Student: The target is large ribosomal subunit protein uL24 from Sulfurimonas denitrificans: MAKFKFKKGDTVEIIAGDDRGTKATVLAVLPKKNKVIVEGCKIVKKAIKPTEENTKGGHLNKEMPIDVSNVRKVEA

The starting binder is an antibody Fv: VH: QVQLVQSGAEVKKPGASVKVSCKASGYTFTNYFMHWVRQAPGQGLEWMGRIDPYSGKTKYAPRLQDRVTMTRDTSTSTVYMELSSLRSEDTAVYYCARSSFRSPAYWGQGTTVTVSS VL: DVVMTQSPLSLPVTLGQPASISCKSSQSLLTDYGLTYLNWFQQRPGQSPRRLIYEASNRQSGVPDRFSGSGSGTDFTLKISRVEAEDVGVYYCMQSFQLPYTFGQGTRLEIK

The predicted pose of the binder on its target:
């Protein structure tokens, strides 16, 4: 069986897309989707509609999953 | 250890600028974001922004966005924070802090900046 | 901005007794991938802040196990099981869920 290549806390480099060349920490792994969450990478700014709990709305700024084909482990 | 050593205390007049340095050691400088956080006398903590030392890309708190600039020098493993158009309410201790798991984990000793006429 | 509200703001405690600090956020800090970006910091008198807890319940390396964090969503608690003299200081919660990151107003812990 193939084992998932990455774990939380690994340092990785983004090798494609707008964040290419960034080195940062894996925050979470999503093995079933073959994806990882990397700190500061693939950040999506999404408008949040006002609700009773958050009457002003605002923006959601969070890292979106990155396919493992677009990252590599950084050697120590 | 992770060690962050900041530049010394500064006294400035209103309208001037200040540039605080933060020299990192004990880890790979470009692998972790650096935060800046300040604390006015007797007050709580205010997040000012962060820099990716690899790319130089920054995110700033909107309240300070028009006056703050963060830069780095990878050859010296040093991050800089510059605050312009200083006001008396900018009197504070300024901290750099290295990120770990999306929050400031390791803190510098702090740099006191006093703004007075 | 996410508003972080701590209570109490002042907490006198007898040595050896437990302490509990509440932090509430104006919106959920839980991501769709299961992490909660709530952090706790300690600032001893005259010192830099020190991170105690990250991701709501994970203790920073080197932090004594008498410190624990709990909660999810919008309601969070920092507990000290037995207060020691060196625990005097101000405690801050902080959300790192979305920019700009924001701190609670702080809870001053004192030995009575």
């Amino acid at each position: 069986m193939a084992k998932f290549k990455f774990k939380k806390g690994d340092t990785v480099e983004i090798i494609a897309g707008d964040d290419r060349g960034t080195k940062a920490t894996v925050l979470a792994v999503l093995p079933k989707k073959n994806k990882v969450i990397v700190e500061g990478c693939k950040i999506v700014k999404k408008a949040i509609k006002p609700t009773e709990e958050n009457t002003k709305g605002g923006h959601l700024n969070k890292e979106m999953p990155i396919d493992v084909s677009n990252v590599r482990k950084v050697e120590a | 250890q992770v060690q962050l050593v900041q530049s010394g205390a500064e006294v400035k007049k209103p309208g001037a600028s200040v540039k605080v340095s933060c020299k990192a050691s004990g880890y790979t400088f470009t692998n972790y974001f650096m935060h800046w956080v300040r604390q006015a006398p007797g007050q709580g903590l205010e997040w000012m922004g962060r820099i990716d030392p690899y790319s130089g890309k920054t995110k700033y708190a909107p309240r300070l966005q028009d006056r703050v600039t963060m830069t780095r020098d990878t050859s010296t493993s040093t991050v800089y924070m510059e605050l312009s158009s200083l006001r008396s309410e900018d009197t504070a201790v300024y901290y750099c802090a290295r990120s770990s798991f999306r929050s400031p984990a390791y803190w510098g000793q702090g740099t006191t900046v006093t703004v007075s006429s | 901005d996410v508003v972080m509200t701590q209570s109490p703001l002042s907490l006198p405690v007898t040595l050896g007794q437990p302490a509990s600090i509440s932090c509430k956020s104006s919106q959920s800090l839980l991501t769709d991938y299961g992490l909660t970006y709530l952090n706790w910091f300690q600032q001893r008198p005259g010192q830099s802040p020190r991170r105690l807890i990250y991701e709501a319940s994970n203790r920073q390396s080197g932090v004594p196990d008498r410190f624990s964090g709990s909660g999810s969503g919008t309601d969070f608690t920092l507990k000290i099981s037995r207060v020691e003299a060196e625990d005097v200081g101000v405690y801050y919660c902080m959300q790192s869920f979305q920019l700009p990151y924001t701190f609670g107003q702080g809870t001053r812990l004192e030995i009575k």

Where do they meet?

Tutor: All structures and binding effects here are computed, not observed. HC and LC mark the binder's heavy and light chains, each numbered sequentially. HC loops cover target Gly21 to Lys23, Glu39 and Gly40, while LC loops meet target Ala28, Ile37 and His59 to Lys62. Salt bridges reach target Lys8, Lys62 and Glu63. Each round is compared with the reference, the best design so far, and only improvements carry forward.

Student: What happens to binding if we go with HC asparagine 31 to glycine and HC tyrosine 54 to histidine?

Tutor: It is predicted to weaken. HC Asn31 rests on target Thr11, and HC Tyr54 lies along target Gly21 to Lys23, hydrogen-bonding to the Gly21 backbone. The variant cannot be placed reliably, and neither mutation can be singled out.

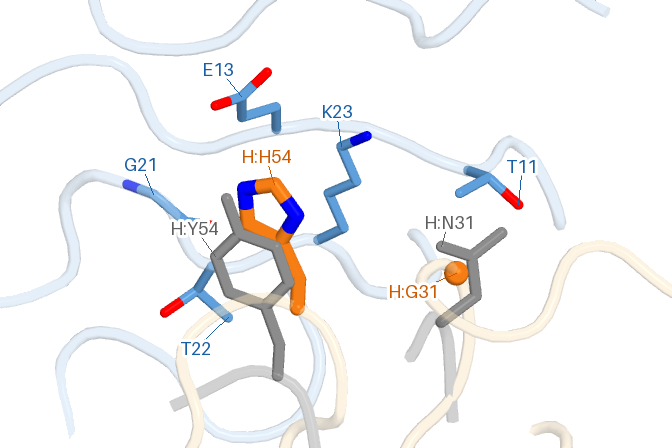
HC tyrosine 54 to histidine and asparagine 31 to glycine, with old side chains gray, new ones orange, and target residues including Thr11 and Lys23 blue. Dashes in these pictures mark polar contacts in a single prediction; the discussion ignores those that don't recur across predictions.

Student: Is HC tyrosine 54 to serine an upgrade?

Tutor: Yes, a predicted upgrade, and the new reference. HC Ser54 hydrogen-bonds to the target backbone at Lys23 instead of Gly21. HC Asp52 gains a hydrogen bond to target Thr22, and the HC Arg102 backbone gains one to target Glu39. Removing the ring may let the loops settle closer.

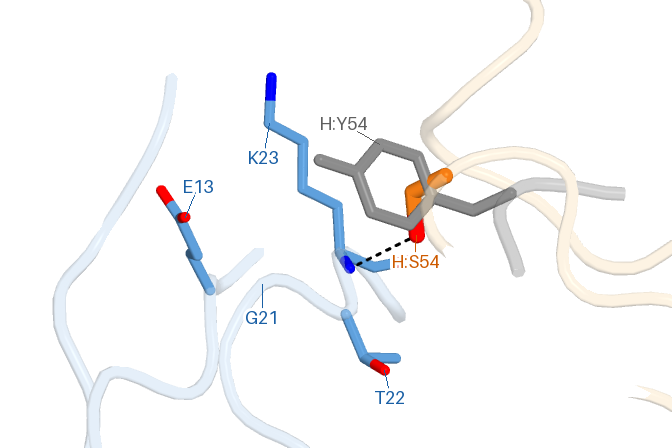
HC tyrosine 54 to serine, beside target Gly21, Thr22 and Lys23.

Student: Would you label LC glutamate 55 to alanine a gain, a loss or neutral?

Tutor: A large predicted loss. LC Glu55 forms a salt bridge with target Lys8, which alanine cannot do. No dependable binding arrangement emerges, suggesting that this charge pair is an anchor.

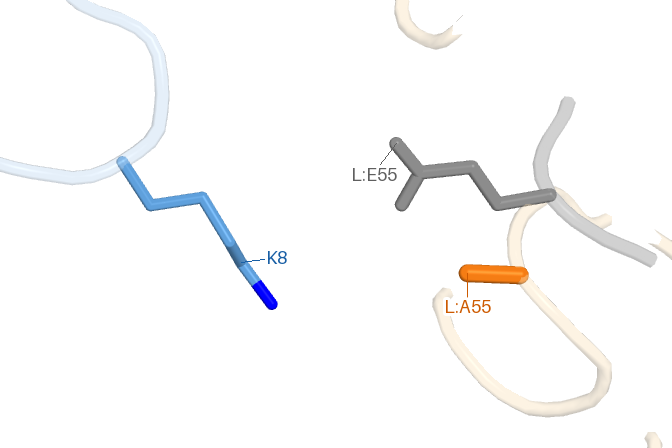
LC glutamate 55 to alanine, beside target Lys8.

Student: Give a verdict on HC asparagine 31 to leucine with LC tyrosine 37 to asparagine: tighter, looser or the same?

Tutor: Looser, as modelled. HC Leu31 touches target Thr11 and Lys23 but lacks asparagine's hydrogen bond to the target Glu75 backbone. LC Asn37 loses tyrosine's faint contact with target Leu27. Either mutation could be responsible.

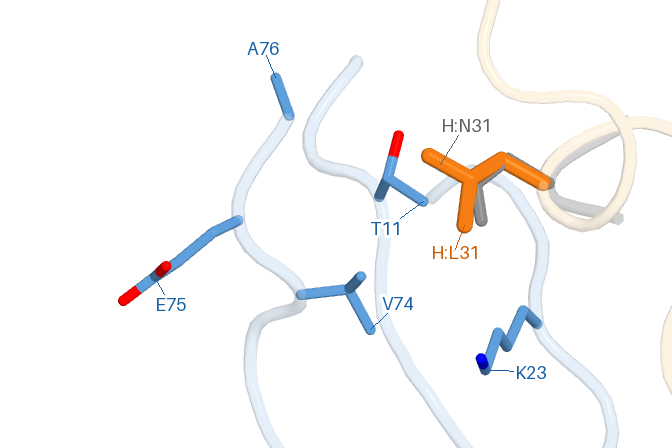
HC asparagine 31 to leucine, near target Thr11, Lys23 and Glu75.

Student: Could you help me understand how HC arginine 50 to leucine affects recognition?

Tutor: Recognition is expected to suffer. HC Arg50 only grazes target Gly40 and Ile43, and leucine makes no lasting contact. The cost may be indirect, since the HC Arg102 backbone loses its hydrogen bond to target Glu39.

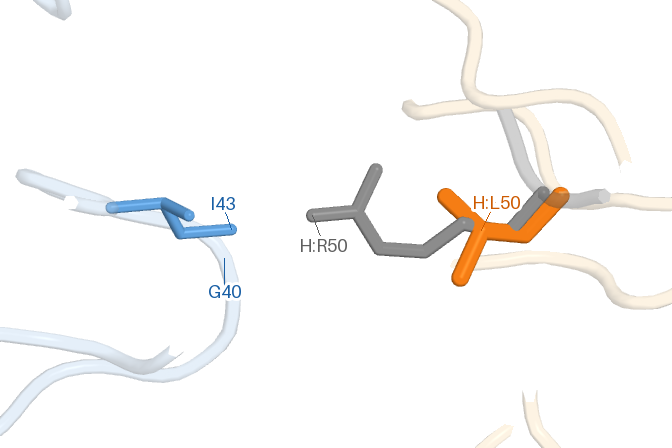
HC arginine 50 to leucine, near target Gly40 and Ile43.

Student: How would LC tyrosine 33 to glutamate change engagement with the target?

Tutor: It weakens predicted engagement. LC Tyr33 lies against target Ala28 and Ile37. Glutamate touches target Leu30 and Ile37 and pairs with Lys62, but that salt bridge probably cannot repay putting a charge on a hydrophobic patch.

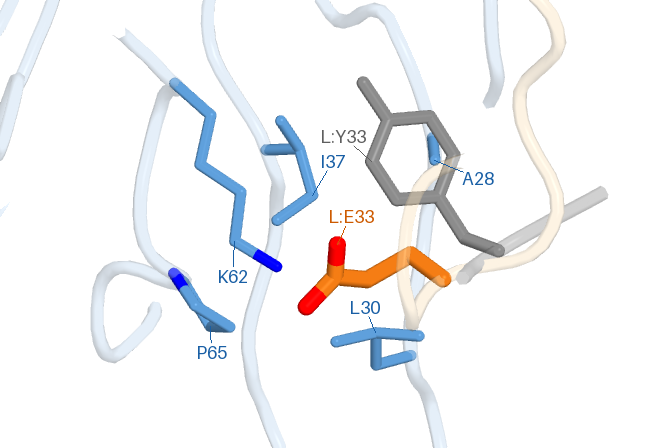
LC tyrosine 33 to glutamate, among target Ala28, Leu30, Ile37 and Lys62.

Student: What happens with HC phenylalanine 101 to valine?

Tutor: Computed binding gets weaker. HC Phe101 spans target Lys8, Gly9 and Thr25. Valine may be too short to cover that surface, though the variant's placement is uncertain.

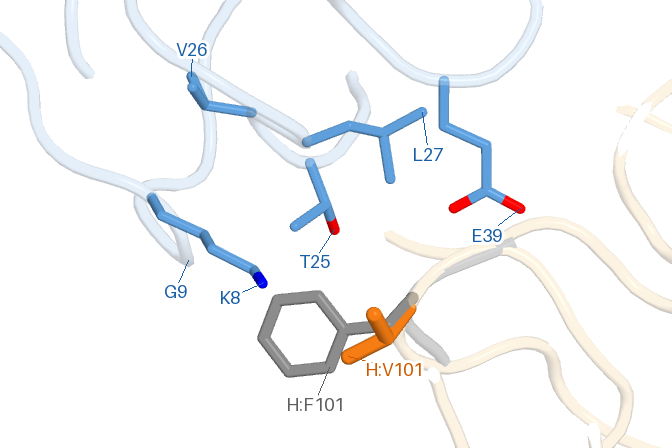
HC phenylalanine 101 to valine, near target Lys8, Gly9 and Thr25.

Student: Is HC arginine 102 to lysine an upgrade?

Tutor: Yes, a large predicted upgrade, and it becomes the reference. HC Lys102 keeps arginine's salt bridge to target Glu63, contact with Leu27 and backbone hydrogen bond to Glu39, and adds packing against both glutamates. Its slimmer tip may fit better while supplying the same charge.

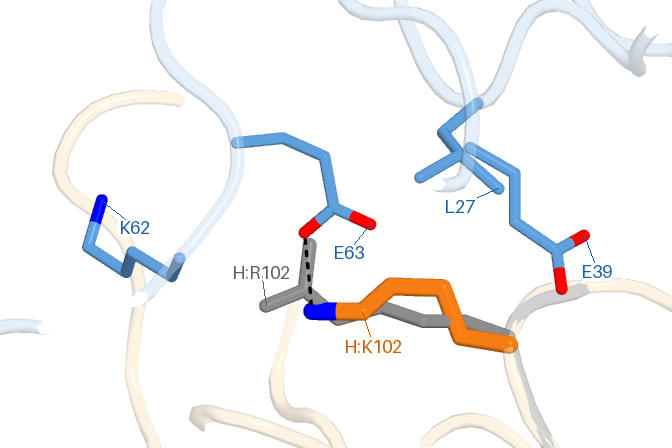
HC arginine 102 to lysine, among target Leu27, Glu39 and Glu63.

Student: Gain, loss or neutral for HC phenylalanine 33 to tyrosine?

Tutor: Neutral, by prediction, so the reference stands. HC Tyr33 trades contact with target Thr22 for Ala24 and adds hydrogen bonds to the backbone of target Glu39 and Gly40. These may merely repay the cost of taking polar groups out of water.

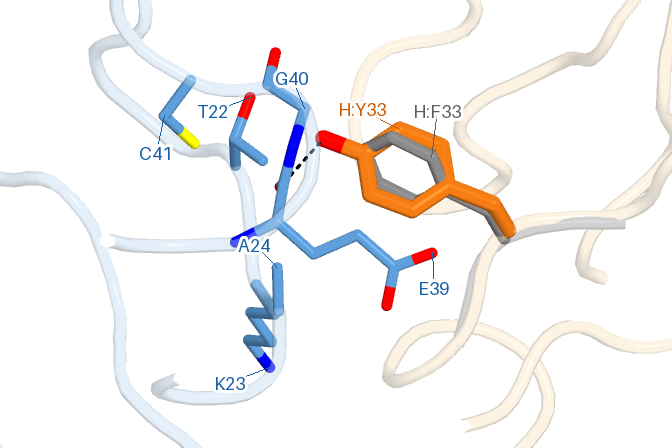
HC phenylalanine 33 to tyrosine, beside target Ala24, Glu39 and Gly40.

Student: What is the verdict on HC lysine 57 to tyrosine with LC asparagine 58 to tryptophan?

Tutor: Much looser predicted binding. HC Lys57 hydrogen-bonds to the target Asp18 backbone, and LC Asn58 brushes target Lys8. Either new ring might crowd the interface, but without a trustworthy structure the cause stays open.

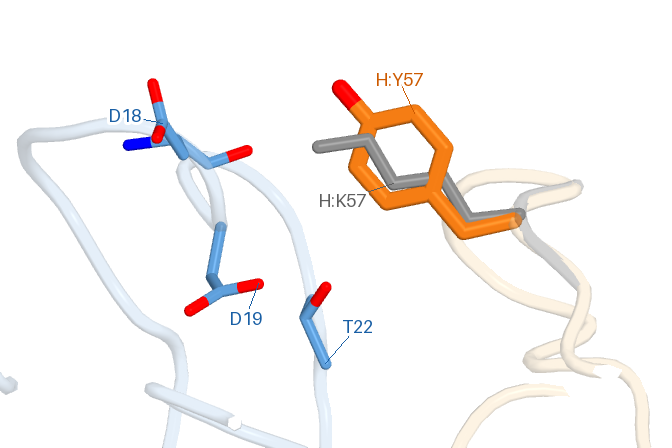
HC lysine 57 to tyrosine, laid onto the reference's pose near target Asp18, Asp19 and Thr22.

Student: I wonder how LC leucine 99 to valine affects recognition.

Tutor: Modelled recognition suffers. LC Leu99 contacts target Ile43 and Asn61, with a backbone-to-backbone hydrogen bond to the latter. Valine hardly reaches Asn61, and its short, branched shape may disturb that pairing.

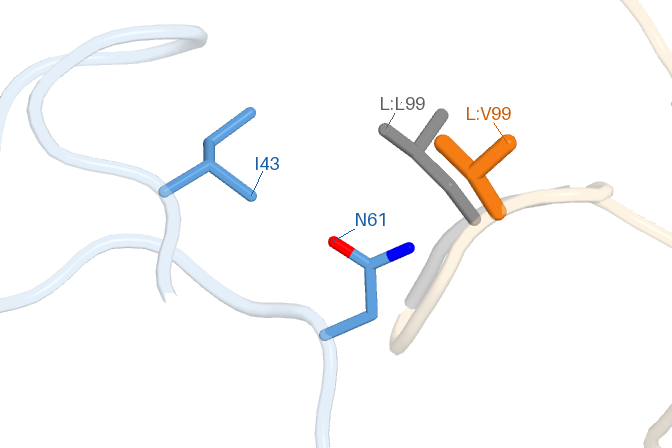
LC leucine 99 to valine, beside target Ile43 and Asn61.

Student: How would HC phenylalanine 33 to leucine with HC aspartate 52 to methionine change engagement?

Tutor: They strengthen predicted engagement, and both enter the reference. HC Leu33 keeps only the contact with target Glu39. HC Met52 gives up aspartate's hydrogen bond to target Thr22 and covers Thr22 and Gly40, which the ring vacates. HC Lys57 also gains a salt bridge to target Asp19, although HC Phe101 loses some packing and HC Lys102 its backbone hydrogen bond. The pair may fit this surface better, but neither earns the credit alone.

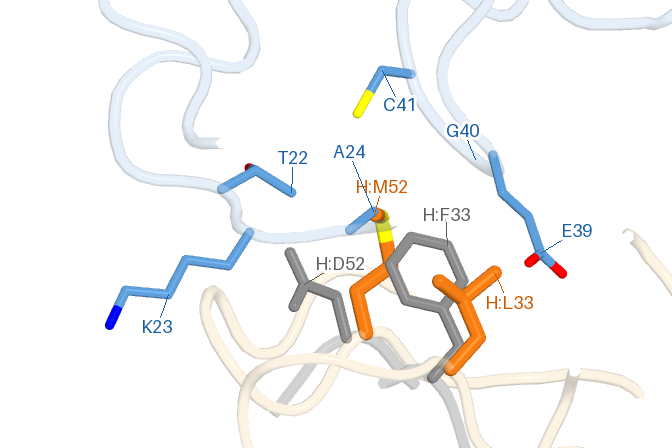
HC phenylalanine 33 to leucine and aspartate 52 to methionine, near target Thr22, Glu39 and Gly40.

Student: What happens if we go with LC leucine 99 to tyrosine?

Tutor: Predicted binding is roughly unchanged, so leucine stays. LC Tyr99 preserves the packing and backbone pairing with target Asn61 and also reaches Ile43. Taken with valine, this suggests that holding Asn61 matters more than adding bulk.

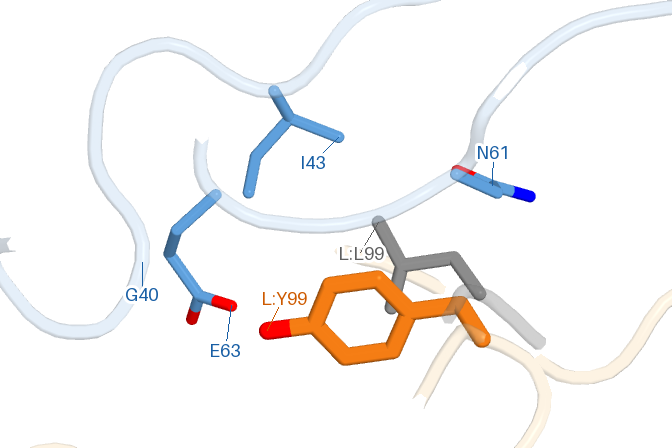
LC leucine 99 to tyrosine, beside target Ile43 and Asn61.

Student: Is HC lysine 59 to serine with HC serine 99 to histidine an upgrade?

Tutor: No, a steep predicted downgrade. HC Ser59 loses lysine's contact with target Ile43. HC His99 hydrogen-bonds to target Glu39, as serine does, and also presses against it. Lost packing or crowding could contribute, but the contacts don't explain so large a drop.

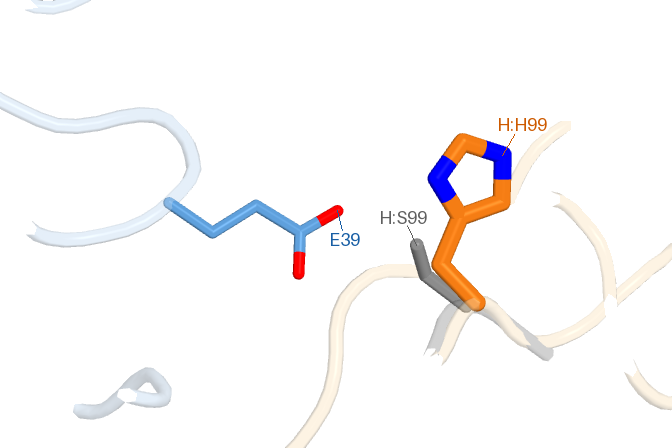
HC serine 99 to histidine, beside target Glu39.

Student: How would you label HC leucine 33 to isoleucine?

Tutor: Neutral in the predictions, and leucine remains. Both isomers lean on target Glu39, so the branching seems unimportant here.

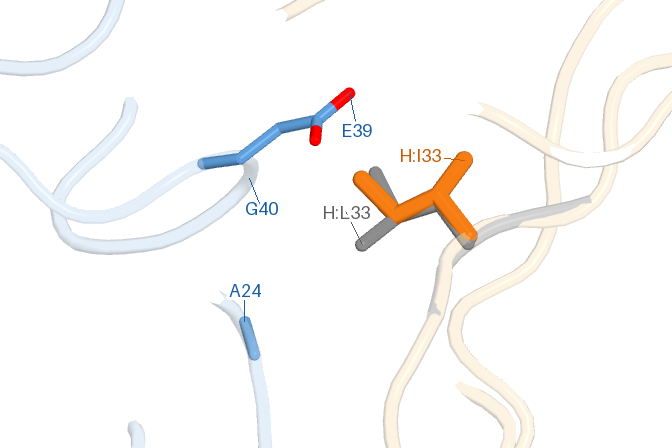
HC leucine 33 to isoleucine, near target Ala24, Glu39 and Gly40.

Student: Tighter, looser or the same for HC lysine 57 to threonine?

Tutor: About the same, as computed, so lysine stays. Threonine loses both the hydrogen bond to target Asp18 and the salt bridge to Asp19. These apparently contribute little, perhaps because water competes for them.

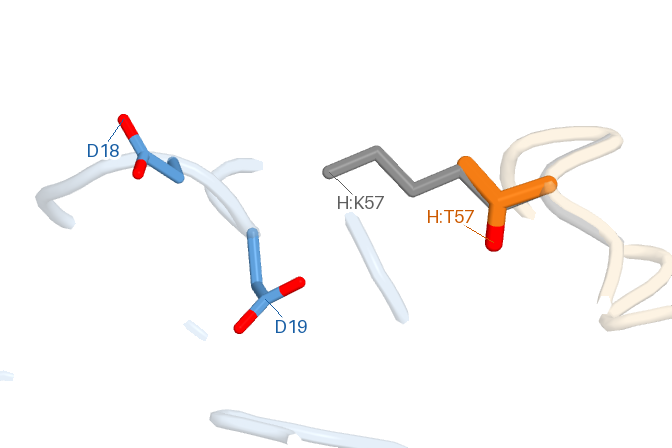
HC lysine 57 to threonine, near target Asp18 and Asp19.

Student: Help me understand what HC asparagine 31 to glycine does on its own.

Tutor: Predicted recognition looks essentially the same, and the reference holds. Glycine loses the hydrogen bond to target Glu75 and only skims Thr11 and nearby residues. This hints that HC His54 is the trouble in the first round, though the surrounding sequence differs.

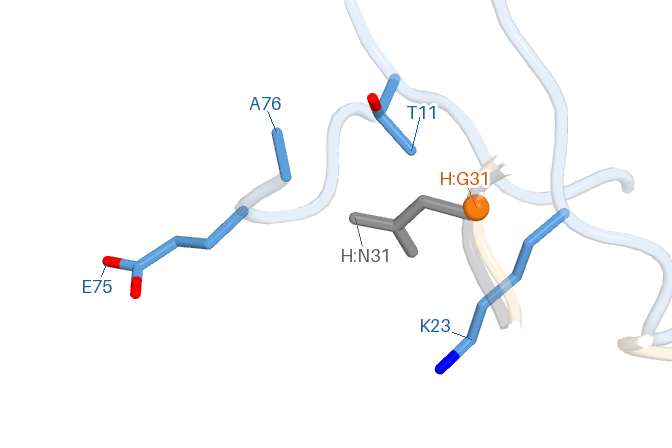
HC asparagine 31 to glycine, near target Thr11, Lys23 and Glu75.

Student: Which design is best overall?

Tutor: The one carrying HC Leu33, Met52, Ser54 and Lys102, with LC unchanged: VH: QVQLVQSGAEVKKPGASVKVSCKASGYTFTNYLMHWVRQAPGQGLEWMGRIMPSSGKTKYAPRLQDRVTMTRDTSTSTVYMELSSLRSEDTAVYYCARSSFKSPAYWGQGTTVTVSS VL: DVVMTQSPLSLPVTLGQPASISCKSSQSLLTDYGLTYLNWFQQRPGQSPRRLIYEASNRQSGVPDRFSGSGSGTDFTLKISRVEAEDVGVYYCMQSFQLPYTFGQGTRLEIK

It is predicted to bind far better than the start, and its interface is modelled with confidence.

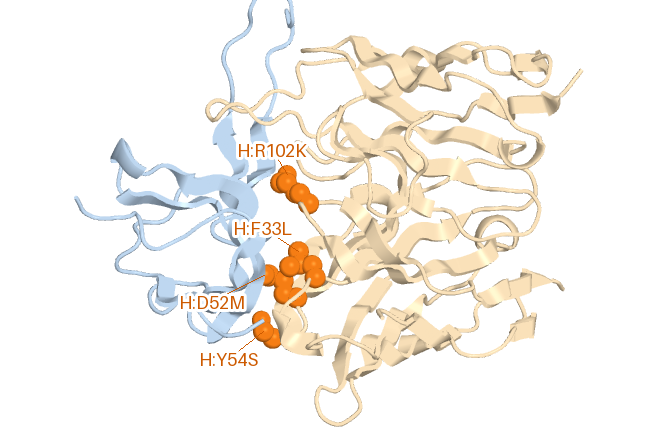
The whole final complex, with the target pale blue, the binder pale orange and side chains that differ from the start as orange spheres.

Student: What does this target want from a binder?

Tutor: The predictions favor two charge pairs: LC Glu55 with target Lys8, and lysine rather than arginine at HC 102 with target Glu63. They favor aromatic rings at HC 101, against target Lys8, and at LC 33, on the hydrophobic patch around target Ile37. HC 54 does best as a small serine, HC Leu33 and Met52 work as a pair, and leucine or tyrosine at LC 99 holds target Asn61.

They argue against removing the charge at LC 55, adding a negative one at LC 33, valine at HC 101 or LC 99, and leucine in place of HC Arg50. They also strongly disfavor HC Tyr57 with LC Trp58, and HC Ser59 with His99. HC 31, 33 and 57 tolerate some substitutions, and an extra hydrogen bond there need not improve predicted binding.